# Shaping a Helical Minibinder Against a Bacterial Protein

The target was a Micrococcaceae protein, or possibly one domain of it, from the polyketide cyclase / dehydrase and lipid transport family.

Target sequence: MSPWFDRRQPAPAPVAASVHYVSASTNISATRQEVWNFIKPAESSVLVDPQVVRGFSAPGVEGAGEIQVFISIRDGIEHLAAIEVEHVIPYELAVTRTIGDPDSSARSRDFLYDADEGTTVLERGQYFTLPGEAVGQFSQFERHFKLQCQQYVERVRAAVERM

Starting minibinder, 82 residues: SRRRRLYRRVKRIIRDALEIILRQVDGNDNDDHEELKRRIRQFVRQAEAILDIPDDEVTLEELKELLRQVISVVNIAFRNLR

Computed backbone of the complex, before any changes:
């Protein structure tokens, strides 16, 4: 190495936290209205997610500000969670956030699109924050959230197509 | 009105979650948990007092913060009072 090389280099700047988005989609043999009416009510979550045992919400109340509460069981332990619906375009888009999520950028997003022959594409996306200290783990975070999106859309597809 | 219906629903959800907490506490006979049970019962009394505030004297954001705290306490009870 050259004797001109600076043996002490300034510490690299800390890596800032960054916000990312992942998604997964599937084709469902149903109309957008059928898919939407299935996924929108809190009570339908027991039909989609085998861990969910109860949903609390009044049927037929939609739009920004709706709160839905779920009880699930994981490893024999009950867990209560709540979501707020932040944005809705009926039959097309819902954006939700888990109440109390420490990640202020975390959002779930459902999109519905028409596809061929009376089928619908359901896309589930997830926003998440990658902390700066976790930059080397980006692929692990991305894979984790994408798998959750994939599992969600497949569970909805299976449930809707059984009706 | 829509605002009044939203407040009633949020308060009802919070009351339902508080009922879940109380069932968990009342159903637990373990003497080792008496301090935790006492803290949870105190929290429930405080939450009930907030729910009794008239709708025009509490903001929706304050009720959402209470719901967040209630969810946290429900999950503490589920994990620790089995």
């Amino acid at each position: 190495m050259s004797p001109w090389f600076d043996r002490r280099q300034p510490a690299p700047a800390p890596v800032a936290a960054s916000v990312h988005y992942v998604s997964a989609s599937t084709n469902i043999s149903a109309t957008r209205q059928e898919v939407w009416n299935f996924i929108k009510p809190a009570e339908s979550s027991v039909l989609v997610d085998p861990q969910v045992v109860r949903g609390f919400s009044a049927p037929g109340v939609e739009g920004a500000g709706e709160i839905q509460v779920f009880i699930s069981i994981r490893d024999g332990i009950e867990h209560l969670a709540a979501i707020e619906v932040e944005h809705v375009i009926p039959y097309e888009l819902a954006v939700t956030r888990t109440i109390g999520d420490p990640d202020s950028s975390a959002r779930s997003r459902d999109f519905l699109y028409d596809a061929d022959e009376g089928t619908t594409v359901l896309e589930r996306g997830q926003y998440f924050t990658l902390p700066g200290e976790a930059v080397g783990q980006f692929s692990q975070f991305e894979r984790h959230f994408k798998l959750q999106c994939q599992q969600y859309v497949e569970r909805v597809r299976a449930a809707v197509e059984r009706m | 009105s829509r605002r009044r219906r939203l407040y009633r629903r949020v308060k009802r959800i919070i009351r339902d979650a508080l009922e879940i907490i109380l069932r968990q506490v009342d159903g637990n006979d373990n003497d080792d948990h008496e301090e935790l049970k006492r803290r949870i019962r105190q929290f429930v009394r405080q939450a009930e007092a907030i729910l009794d505030i008239p709708d025009d004297e509490v903001t929706l954001e304050e009720l959402k913060e209470l719901l967040r705290q209630v969810i946290s306490v429900v999950n503490i009870a589920f994990r620790n009072l089995r």

The site spanned target strands bearing Phe56, Ile67, Val69, Glu78, His79, Leu80 and Glu84, along with loops that included Ser57 to Val61, Ile99 and Gly100. The binder faced it with helices 1 and 3.

Each step mutated the incumbent, the best design so far, and mutations were carried forward only if the variant ranked higher. All structures and effects on binding were computational predictions, not measurements.

## Step 1

Binder isoleucine 13 was changed to lysine, and arginine 68 to histidine. Ile13, in helix 1, had rested against target Ile67 and Val69, and Arg68, in helix 3, against target Gly100. Introducing the pair sharply lowered predicted affinity, and no reliable complex emerged. Burying a charge among nonpolar side chains was a plausible cause, but neither mutation was tested alone.

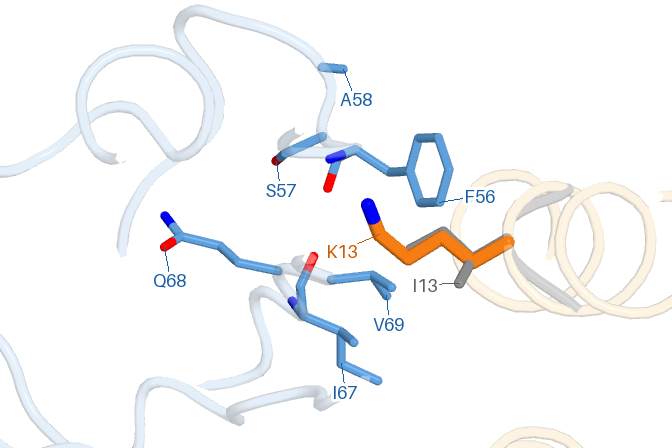
Isoleucine 13 (gray) to lysine (orange), overlaid on the incumbent's pose, with target residues including Ile67 and Val69 in blue. The close-ups each come from a single predicted structure, whose polar contacts are dashed; the description keeps to bonds found in a majority of the models.

## Step 2

In helix 3, arginine 68 went to proline and isoleucine 71 to glutamine. They had contacted target Gly100 and Leu80, respectively. In silico, affinity declined steeply relative to the incumbent. The binder could not be placed with confidence. Proline may have distorted the helix, glutamine may have spoiled a hydrophobic contact, or both.

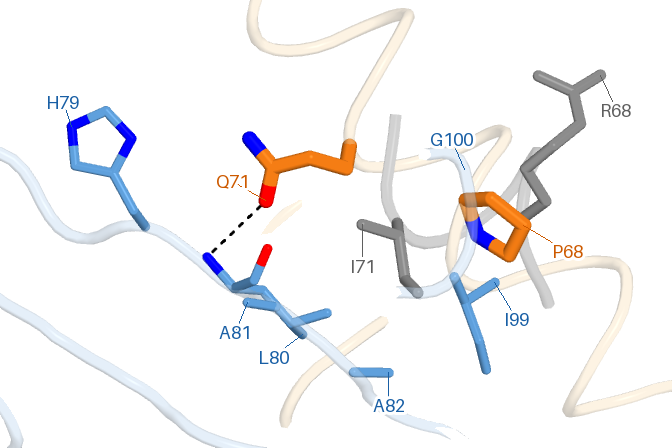
Arginine 68 to proline and isoleucine 71 to glutamine, with target Leu80, Ile99 and Gly100.

## Step 3

Phenylalanine 78, which lay in helix 3 against target Glu78 and His79, was mutated to glutamate. Relative to the incumbent, the variant was predicted to bind far worse, and its position was uncertain. The mutation probably traded a broad packing surface for repulsion from the target's glutamate.

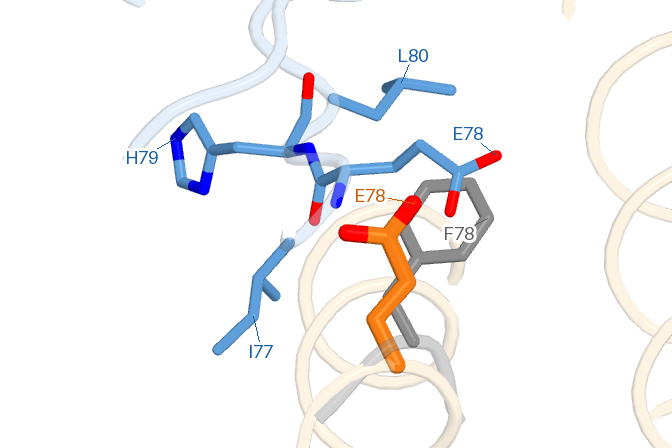
Phenylalanine 78 to glutamate, overlaid on the incumbent's pose beside target Glu78 and His79.

## Step 4

Aspartate 16, in helix 1 and without a consistent target contact, was changed to valine. Introducing it greatly raised predicted affinity, and the variant became the incumbent.

Val16 packed against target Phe56, as binder Ile13 now did too. Ile13 lost target Ile67, and binder Lys64 kept only its salt bridge to target Glu84. A small hydrophobic group likely suited the aromatic ring better than a carboxylate, which is costly to strip of water.

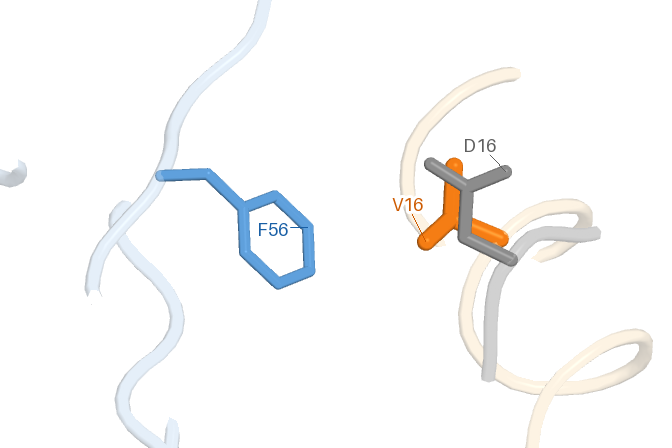
Aspartate 16 to valine, with target Phe56.

## Step 5

Lysine 64, the helix 3 partner of target Glu84, was mutated to glutamate. In silico, affinity fell far below the incumbent's, with no dependable binding arrangement. Reversing the charge presumably turned a salt bridge into a repulsion.

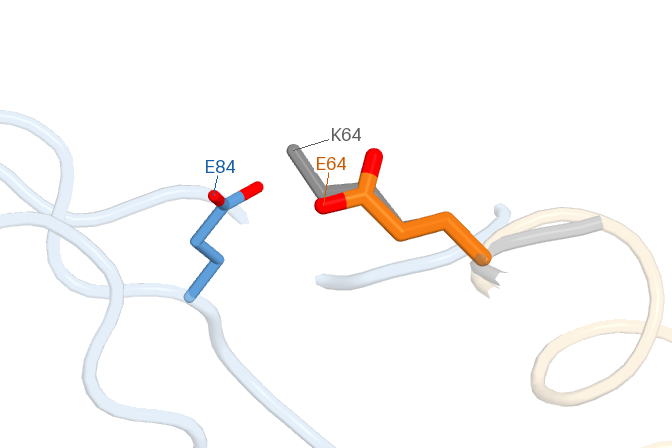
Lysine 64 to glutamate, overlaid on the incumbent's pose beside target Glu84.

## Step 6

Arginine 9, in helix 1, was changed to leucine. It had lain against target Ala58 and Val61 and hydrogen-bonded to the backbone of Gly60 in the same loop. Relative to the incumbent, much weaker binding was predicted. No convincing complex formed, perhaps because leucine's shorter side chain cannot donate a hydrogen bond.

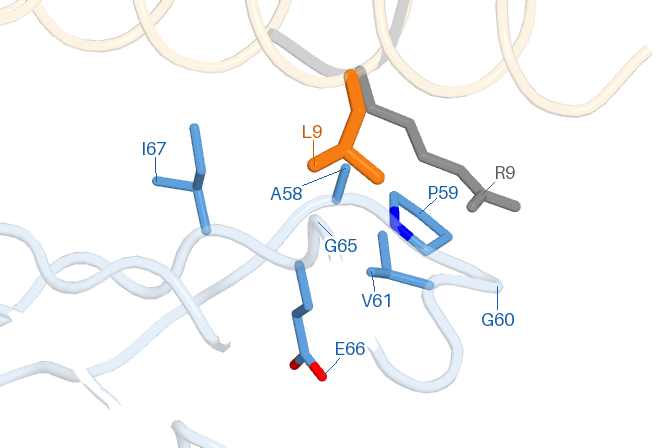
Arginine 9 to leucine, overlaid on the incumbent's pose near target Ala58, Gly60 and Val61.

## Step 7

Arginine 12, in helix 1, had only grazed target Pro59 and was mutated to tryptophan. Introducing it raised predicted affinity, making this the new incumbent.

Trp12 covered target Phe56, Ser57, Ala58 and Pro59. Binder Arg9 gained a hydrogen bond to the backbone of target Val61, and binder Ile13 regained target Ile67. The flat indole probably gave the loop a better surface to settle against.

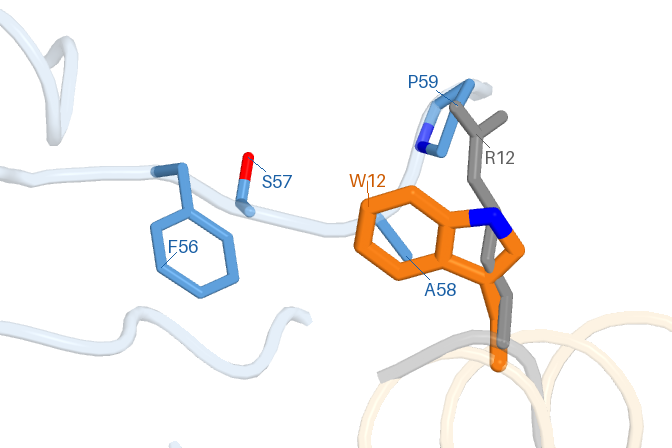
Arginine 12 to tryptophan, with target Phe56 through Pro59.

## Step 8

Glutamine 24, in helix 1, went to asparagine, and isoleucine 71 to valine. The first had brushed target Glu78, while the second had packed against target Leu80 and Ile99. In silico, affinity dropped markedly relative to the incumbent.

Asn24 had no lasting contact, and Val71 kept only Leu80. Binder Leu67 picked up target Ile99, and binder Arg82 exchanged packing against target Ile77 for a salt bridge with target Glu78. These modest shifts did not explain so large a loss.

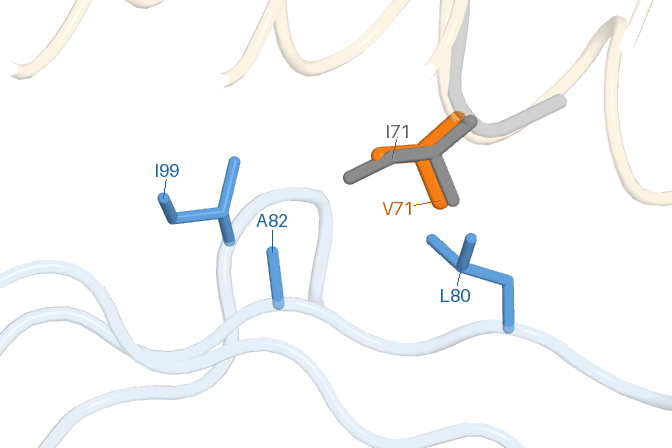
Isoleucine 71 to valine, with target Leu80, Ala82 and Ile99.

## Step 9

Arginine 79, in helix 3 and in marginal contact with target Ile77, was changed to phenylalanine. Relative to the incumbent, the variant was expected to bind far worse, and its placement was unreliable. The old contact offered little explanation, though positive charge in the vicinity of target Glu78 may have mattered.

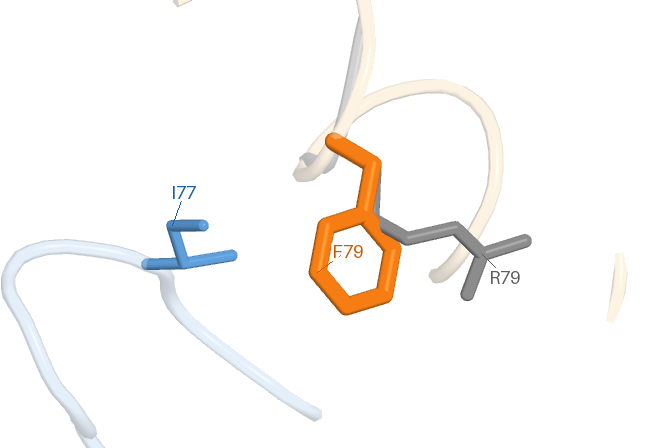
Arginine 79 to phenylalanine, overlaid on the incumbent's pose beside target Ile77.

## Step 10

Serine 72, in helix 3 with no regular target partner, was mutated to phenylalanine. Introducing it left predicted affinity about the same, so the incumbent stayed. Phe72 found no partner either, although binder Leu67 gained target Ile99. The ring apparently sat outside the interface, where it added little.

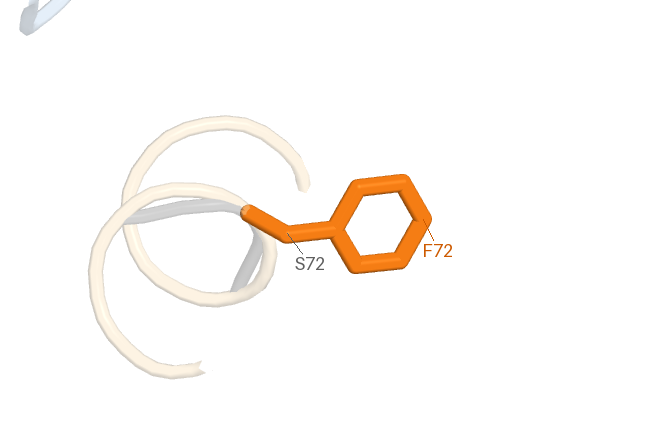
Serine 72 to phenylalanine, with no target residue near enough to draw.

## Step 11

Isoleucine 71, which touched target Leu80 and Ile99, was changed to valine on its own. In silico, affinity was on par with the incumbent, which was retained.

Val71 kept Leu80, while binder Leu67 reached Ile99, perhaps compensating for the missing methyl group. The loss in step 8 therefore seemed to come from glutamine 24 to asparagine, alone or in combination with the valine.

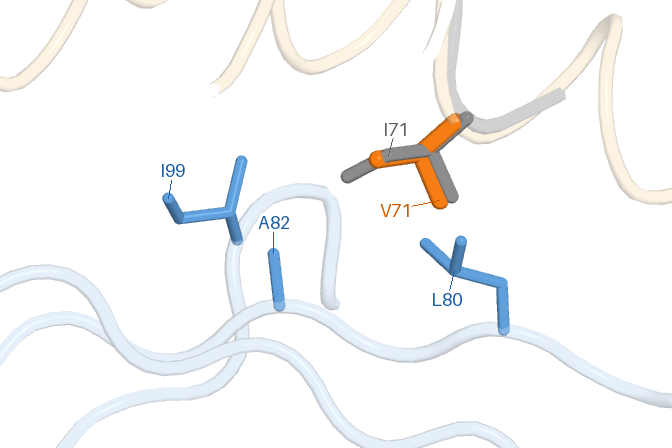
Isoleucine 71 to valine, beside target Leu80, Ala82 and Ile99.

## Step 12

Isoleucine 13, nestled among target Phe56, Ser57, Ala58, Ile67 and Val69, was mutated to tryptophan. Relative to the incumbent, modelled binding was far weaker.

Trp13 touched the same residues, but binder Trp12 lost target Phe56 and Pro59, and a hydrogen bond from binder Arg9 moved from the backbone of target Val61 to that of Pro59. Extra bulk in a filled space likely displaced its neighbours.

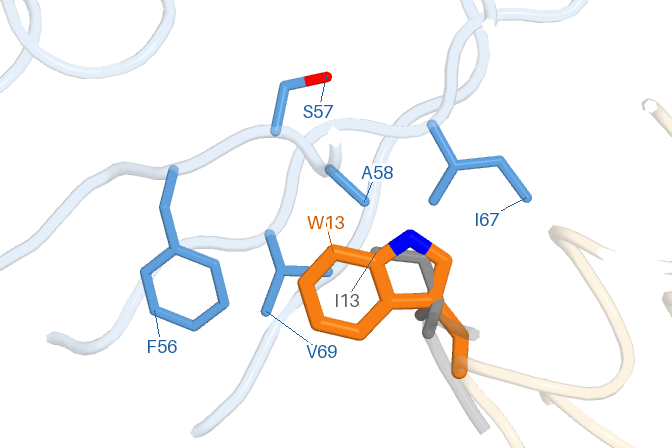
Isoleucine 13 to tryptophan, with target Phe56, Ile67 and Val69.

## Step 13

Binder phenylalanine 78, still against target Glu78 and His79, was changed to isoleucine. Introducing it cut predicted affinity severely and left no well-defined complex. Since both a charged and a nonpolar replacement had fared badly, the ring's shape and reach probably mattered beyond its hydrophobicity.

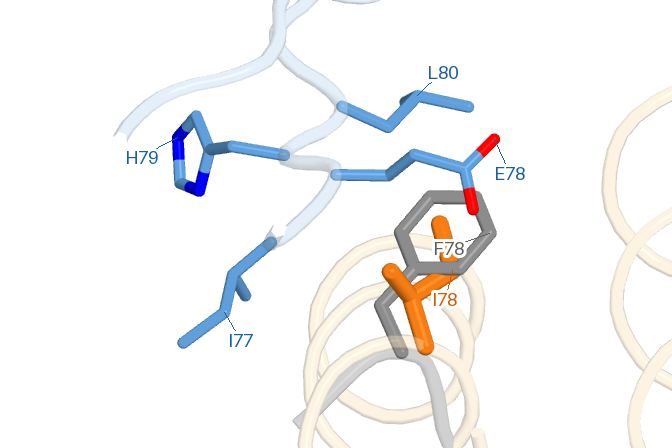
Phenylalanine 78 to isoleucine, overlaid on the incumbent's pose beside target Glu78 and His79.

## Step 14

Tryptophan 12 went to tyrosine, and leucine 67 to proline. Trp12 had covered target Phe56 through Pro59, and Leu67, in helix 3, had met target Ile67. In silico, affinity declined greatly from the incumbent's, and the binder's orientation was unresolved. A proline within a helix was the likelier cause, but the smaller ring could also have contributed.

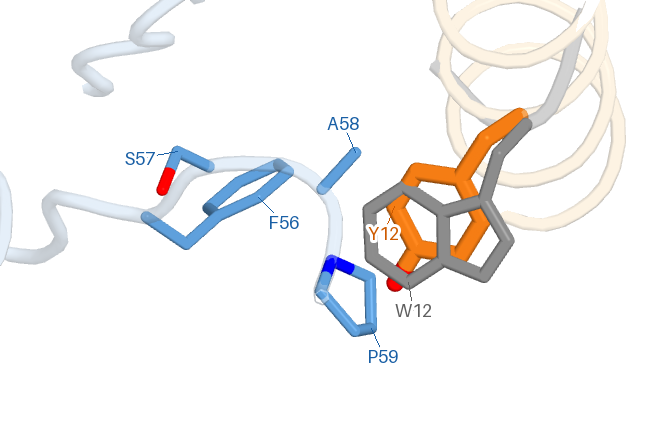
Tryptophan 12 to tyrosine, overlaid on the incumbent's pose near target Phe56 through Pro59.

## Step 15

In helix 1, tyrosine 7 was changed to lysine and alanine 17 to isoleucine. Neither had made a persistent target contact. Relative to the incumbent, the variant was predicted to bind better, and both mutations were kept.

Ile17 reached target Leu80, Lys7 stayed clear of the interface, and binder Arg9 added packing against target Gly60. The new hydrophobic contact was a plausible explanation, although the two mutations were never separated.

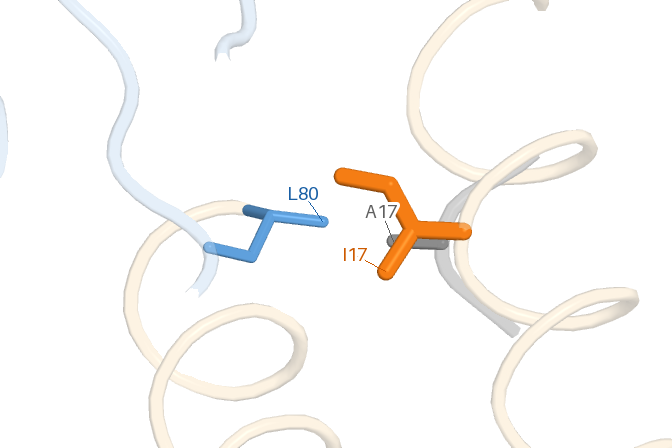
Alanine 17 to isoleucine, with target Leu80.

## What the target wanted from a binder

The step 15 variant was the best overall, with predicted binding far stronger than the starting design's. It carried tyrosine 7 to lysine, arginine 12 to tryptophan, aspartate 16 to valine and alanine 17 to isoleucine.

Final sequence: SRRRRLKRRVKWIIRVILEIILRQVDGNDNDDHEELKRRIRQFVRQAEAILDIPDDEVTLEELKELLRQVISVVNIAFRNLR

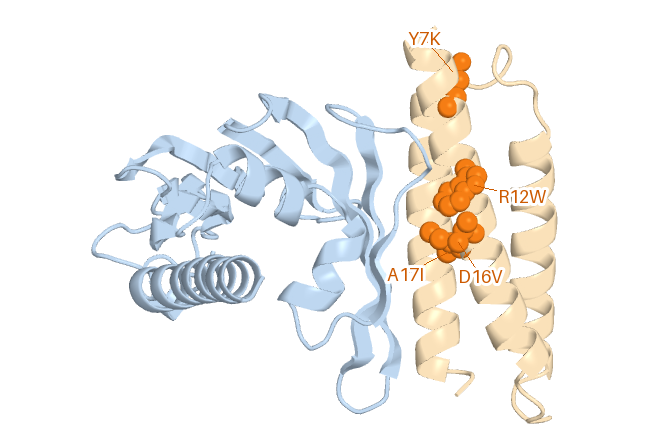
The final complex, with the target pale blue, the binder pale orange and side chains that differ from the start as orange spheres.

On binder helix 1, the predictions favored hydrophobic side chains sized to their spaces: broad Trp12 over target Ala58 and Pro59, compact Ile13 against target Ile67 and Val69, Val16 on target Phe56, and probably Ile17 on target Leu80. Beside them, binder Arg9 supplied hydrogen bonds to the target loop's backbone.

On helix 3, they favored positive Lys64 opposite target Glu84, isoleucine or valine at 71 against target Leu80, and aromatic Phe78 against target Glu78 and His79. Binder Asn75 hydrogen-bonded to the backbone of target Leu80 but was never varied.

The predictions argued against acidic residues at binder positions 16, 64 and 78, tryptophan at 13 and leucine at 9. Paired mutations also cast doubt on lysine at 13 and proline in helix 3. Even lightly engaged positions called for care, since the predictions favored keeping binder Arg79 and probably Gln24.